# Designing a nanobody against ribosomal protein S24e

The target is 30S ribosomal protein S24e from Candidatus Pacearchaeota: MKIQKDFKNDLLGRREIEGFMEHTENPGKEGAKKAVVDFLKVDGNLVVIKRVVGNFGSNVFYVEAYVYDNEDAMKKVEPKPKEKKK

The starting binder is a nanobody, numbered sequentially along its chain: QVQLVESGGGLVQAGDSLRLSCAASGRSFEYSNMGWFRQALGKEREFVAVITASGKETYYTDSVKGRFTISRDNAKNTVYLQMNSLKPEDTAVYYCARVLRVTDNPDEWNTGYNYWGQGTQVTVSS

Every structure and every effect on binding described here comes from computer prediction, with no laboratory measurement behind it.

1. Problem: The first variant combines K56L, T58I and V102I. Binder K56 forms a salt bridge with target D38, binder T58 has no stable contact, and binder V102 rests against target K41, their backbones hydrogen-bonded. Would binding be weaker or stronger? Solution: Stronger, the prediction says. I102 keeps both K41 contacts, L56 and I58 make no lasting ones, and binder Y115 picks up target E71. Binder T52 loses its packing with K41, and binder S54 its hydrogen bond to D38. No single substitution can take the credit, but the salt bridge appears dispensable. This variant becomes the reference, the design that the next substitutions build on.

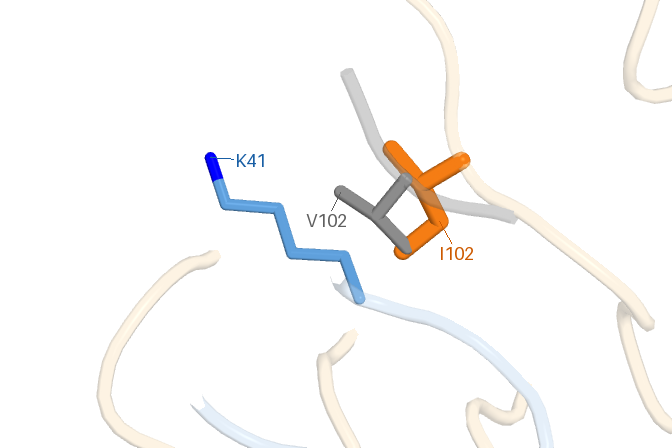
V102I beside target K41, with the old side chain in gray, the new one in orange and the target's residues in blue. Dashes in these pictures mark polar contacts in a single prediction; only those that persist from model to model count as bonds in the text.

2. Problem: Y115N shrinks a CDR3 tyrosine that lies against target E71 and hydrogen-bonds to it. Gain, loss or wash? Solution: A predicted wash, so the reference stands. N115 has no stable contact, but binder Y113 gains a hydrogen bond to target D72, which may offset the loss.

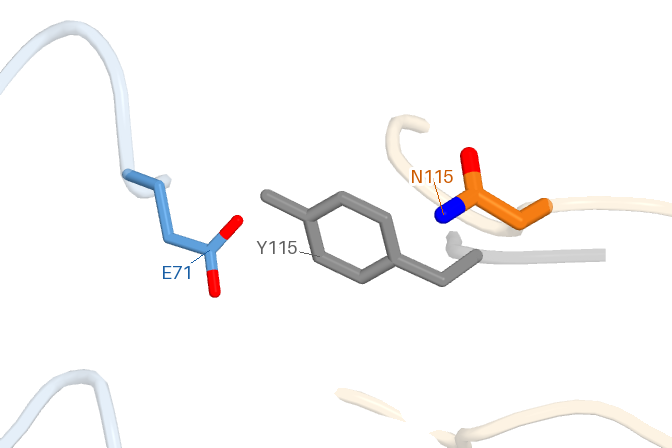
Y115N beside target E71.

3. Problem: In CDR1, Y31 packs against target K33, K34 and G44 and shares a backbone hydrogen bond with G44. Is binding impaired by Y31P? Solution: Yes, it is predicted to be badly impaired, and Y31 stays. No reliable bound arrangement emerges. Proline has no amide hydrogen to donate and restricts the backbone, so it plausibly disrupts the pairing with G44.

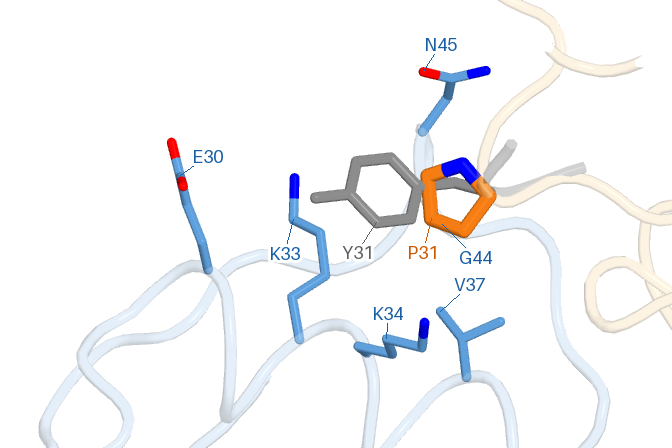
Y31P with target K33, K34, V37 and G44.

4. Problem: Binder L100 bonds backbone to backbone with target D43 and touches D43, L46 and N70, while binder Y115 engages target E71. What is the call on L100M with Y115F: keep, cut or indifferent? Solution: Cut; modelled binding worsens. M100 holds the backbone bond but packs only against L46, and F115 touches E71 without a hydroxyl to bond with it. Either loss could be responsible.

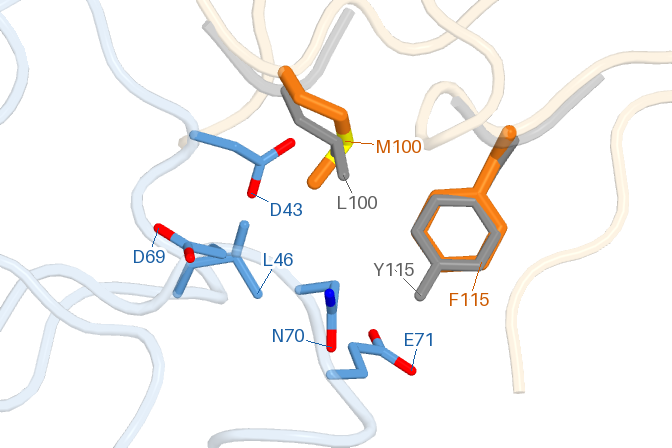
L100M and Y115F with target D43, L46, N70 and E71.

5. Problem: Y31L puts a smaller, aliphatic side chain where the tyrosine meets target K33, K34 and G44. How would it change the interaction? Solution: It is expected to strengthen it, and the variant becomes the reference. L31 retains the backbone bond and packing with G44 but loses K33 and K34. The contacts alone do not explain the gain; leucine may simply fit this surface more easily than a bulky ring.

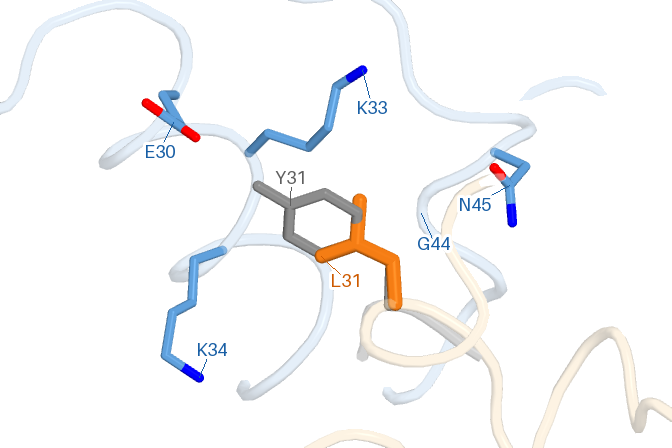
Y31L with target K33, K34 and G44.

6. Problem: Binder S28 hydrogen-bonds to target N45, and binder S32 to target D43 and N45. Would a variant with S28D and S32T bind more weakly or more strongly than the reference? Solution: Much more strongly, by prediction, and both are carried forward. D28 has no lasting contact and T32 only grazes D43. However, binder L31 now reaches target K33 and K34, binder L100 packs against target N70, and binder R101 is no longer near the like-charged target R15. Better packing and less repulsion may outweigh the lost hydrogen bonds, though the two substitutions cannot be separated.

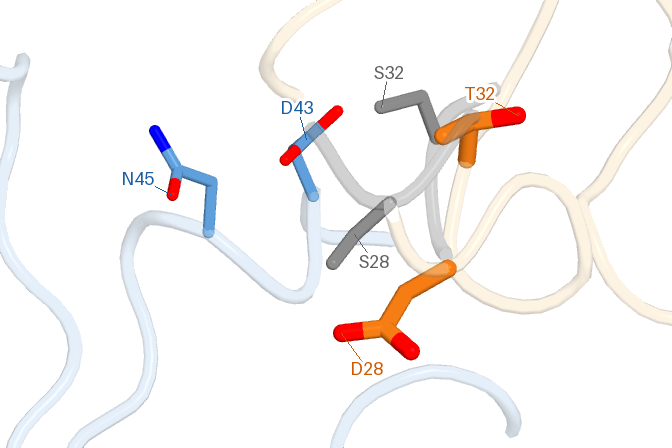
S28D and S32T with target D43 and N45.

7. Problem: T32A trims a binder side chain that only brushes target D43. Is that a gain, a loss or a wash? Solution: A computed gain, and A32 enters the reference. Alanine makes similarly faint contact, while binder R101 gains a hydrogen bond to the backbone of target Y68 and packing with target D69. The benefit looks indirect, perhaps because a methyl group here lets the loops settle better.

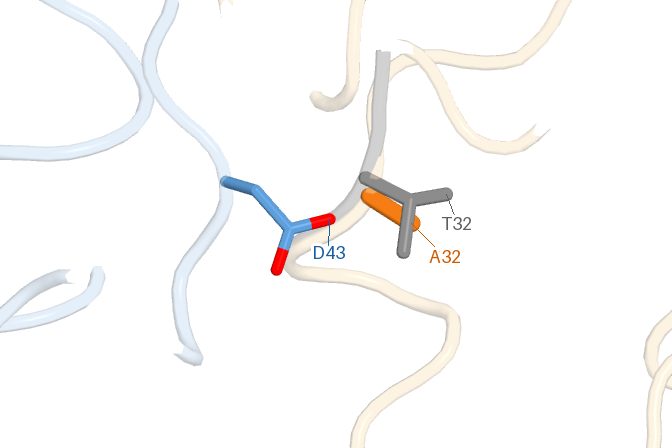
T32A beside target D43.

8. Problem: Binder Y59 hydrogen-bonds to target K41, binder V99 skims target D43, and binder I102 holds K41 through packing and a backbone bond. Do Y59F, V99L and I102A together impair binding? Solution: Yes, severely in the prediction, and all three are dropped. The nanobody cannot be placed with confidence. Removing a hydroxyl and most of the isoleucine may loosen the grip on K41, and V99L could also disturb CDR3.

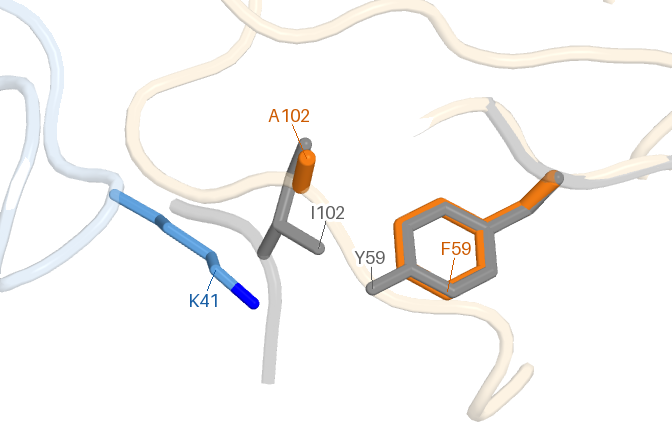
I102A and Y59F beside target K41, with the variant overlaid on the reference's pose.

9. Problem: A53Y puts a large ring on a CDR2 residue that lightly touches target K34, V37 and D38. Keep, cut or indifferent? Solution: Cut; predicted binding worsens sharply. Y53 packs against V37 and hydrogen-bonds to D38, and binder R98 gains a salt bridge to target E71. But binder L31 loses K34 and V37, and binder E30 loses its backbone hydrogen bond to K34. The ring probably crowds CDR1 off this target helix, costing more than it adds.

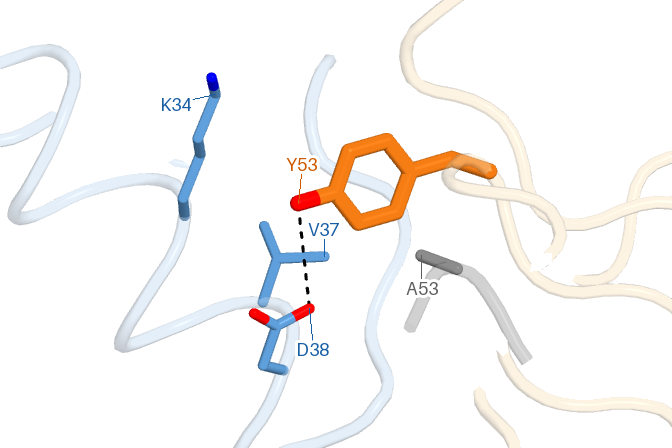
A53Y with target K34, V37 and D38.

10. Problem: Binder V99 makes only glancing contact with target D43. How would V99T, nearly the same shape but more polar, change the interaction? Solution: It is predicted to weaken it greatly, so valine stays. No convincing complex forms, which such a slight contact does not explain. Valine may instead support the shape of CDR3 through hydrophobic packing within the nanobody, where a hydroxyl would fit poorly.

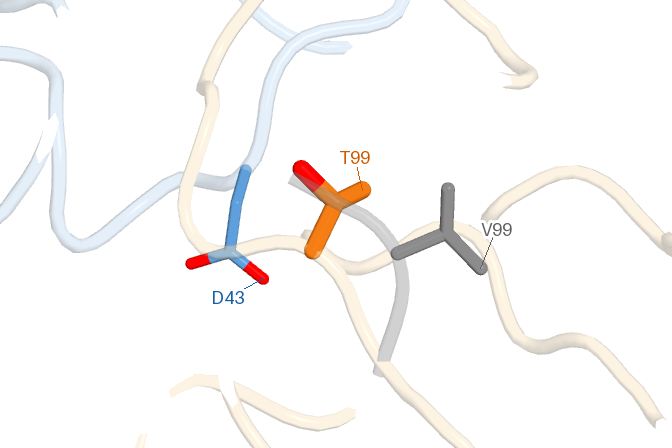
V99T beside target D43, with the variant overlaid on the reference's pose.

11. Problem: Binder I102 packs against target K41, and binder Y115 now hydrogen-bonds to target N45 as well as engaging E71. Would I102V with Y115W bind more weakly or more strongly? Solution: Far more weakly, as modelled, and neither is kept. V102 retains only its backbone bond to K41, and W115 finds no stable partner. Binder E57 gains packing with K41, while binder R101 loses it with target D69. Tryptophan may be too bulky for the tyrosine's place, but the shorter valine could share the blame.

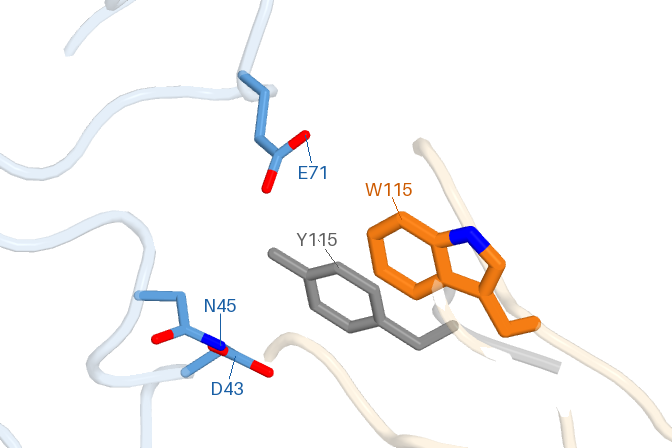
Y115W with target D43, N45 and E71.

12. Problem: Binder L31 lies against target K33, K34, V37 and G44, with a backbone bond to G44. Is swapping it for its isomer, L31I, a gain, a loss or a wash? Solution: A large predicted loss, so leucine remains. I31 keeps V37 and G44 but lets go of K33 and K34. The hydrogen bonds from binder E30 to target K34 and from binder Y115 to target N45 also vanish. Branching next to the backbone probably changes how the loop sits.

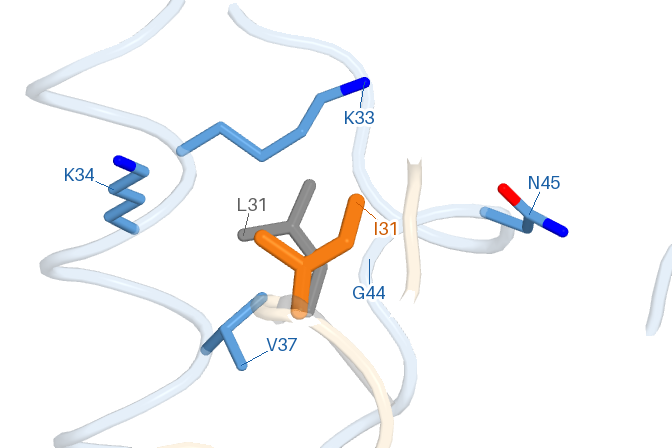
L31I with target K33, K34, V37, G44 and N45.

13. Problem: Binder Y113 leans on target N70. Is binding impaired by Y113D? Solution: No, computed binding is roughly preserved, and the reference is unchanged. D113 hardly reaches N70, and binder Y59 loses its hydrogen bond to target K41. Neither contact seems essential, given how little it costs to trade the ring for a small acid.

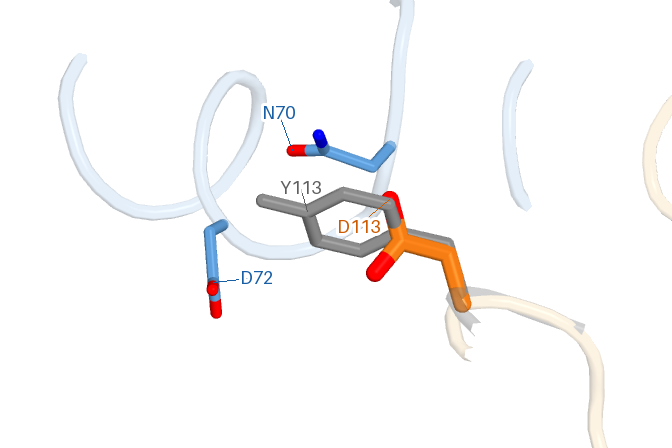
Y113D with target N70 and D72.

14. Problem: Binder A53 brushes target K34, V37 and D38. Binder R98 packs against target D43 and forms a salt bridge with it, while binder V99 just grazes it. Keep, cut or indifferent on A53Q, R98H and V99E together? Solution: Cut; expected binding is far worse. There is no trustworthy complex to inspect. Replacing a positive charge and adding a negative one near D43 is probably unfavorable, but positions 53 and 99 are each sensitive alone, so the cause stays open.

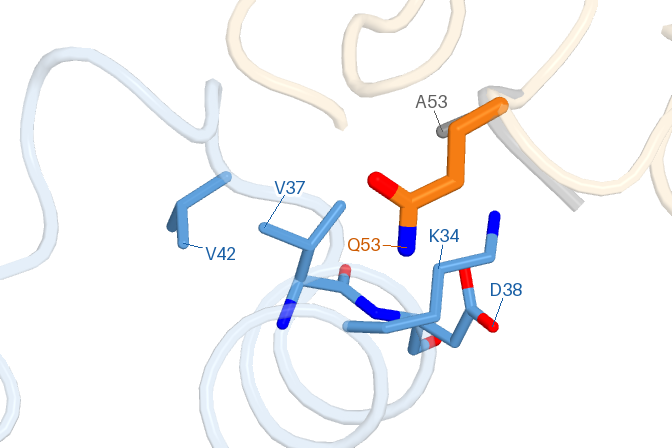
A53Q with target K34, V37, D38 and V42, with the variant overlaid on the reference's pose.

15. Problem: Binder R27 has no consistent contact, and binder A32 lightly touches target D43. How would R27Y with A32G change the interaction? Solution: They would weaken it greatly, according to the prediction, and are dropped. Binder Y27 and D28 pick up target N45, and G32 skims D43 and N45. Binder R98 and L100 also gain contacts with target E71 and D43, respectively. Yet binder L31 loses target K33 and K34, and binder E30 loses its bond to K34. CDR1 seems to slip off the helix, whether through the new ring or glycine's flexibility.

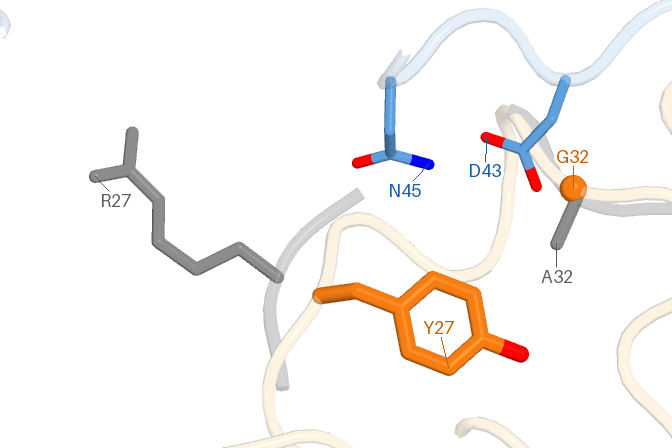
R27Y and A32G with target D43 and N45, with the reference overlaid on the variant's pose.

16. Problem: Binder Y115 hydrogen-bonds to target N45 and E71 and packs against E71. Would the Y115L variant bind more weakly or more strongly? Solution: Much more weakly, the prediction indicates, so tyrosine stays. No dependable binding geometry appears, and leucine's side chain cannot make either hydrogen bond. Asparagine's earlier tolerance may reflect its polarity, the compensating bond from binder Y113, or a reference in which Y115 does not yet engage N45.

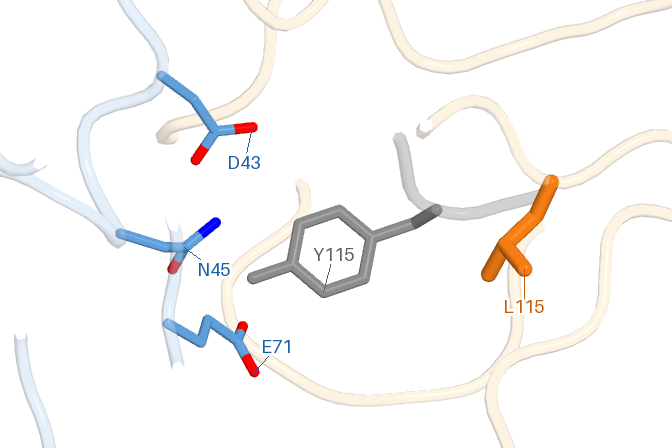
Y115L with target D43, N45 and E71.

The best design is variant 7, which carries S28D, Y31L, S32A, K56L, T58I and V102I. It has a confidently modelled interface and is predicted to bind far better than the starting nanobody.

Its sequence is: QVQLVESGGGLVQAGDSLRLSCAASGRDFELANMGWFRQALGKEREFVAVITASGLEIYYTDSVKGRFTISRDNAKNTVYLQMNSLKPEDTAVYYCARVLRITDNPDEWNTGYNYWGQGTQVTVSS

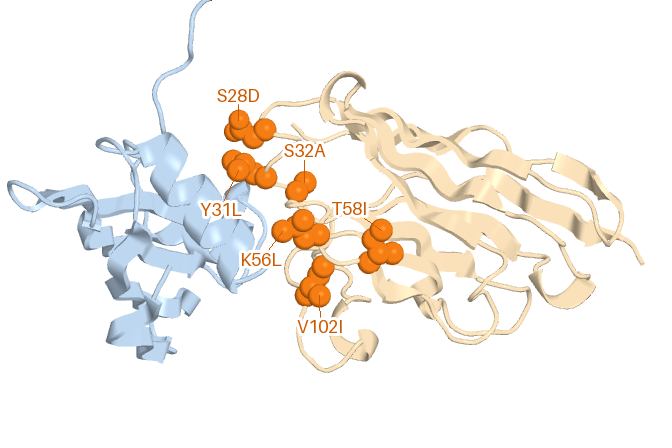
The final complex, with the target in pale blue, the binder in pale orange and the side chains that differ from the start as orange spheres.

What does this target want from a binder? The predictions favor backbone pairing with the target stretch from K41 to G44: binder I102 with K41, L100 with D43, and L31 with G44. Leucine is the best residue tried at 31, where it also covers target K33, K34 and V37. Leucine at 100 and isoleucine at 102 supply hydrophobic packing, although both positions are tested only in combination.

Polar contacts surround this core. Binder N33, E57 and Y59 engage target K41, binder R98 pairs with target D43, and binder R101 bonds to the backbone of target Y68 and D69. Tyrosine is the safest choice at binder position 115, where it spans target N45 and E71. The predictions also favor alanine at binder positions 32 and 53 and valine at 99, even though all three hardly touch the target.

They disfavor proline or isoleucine at 31, a bulky ring at 53, a polar residue at 99 and leucine at 115. They also argue against adding contacts at the expense of CDR1's hold on the target helix around K34.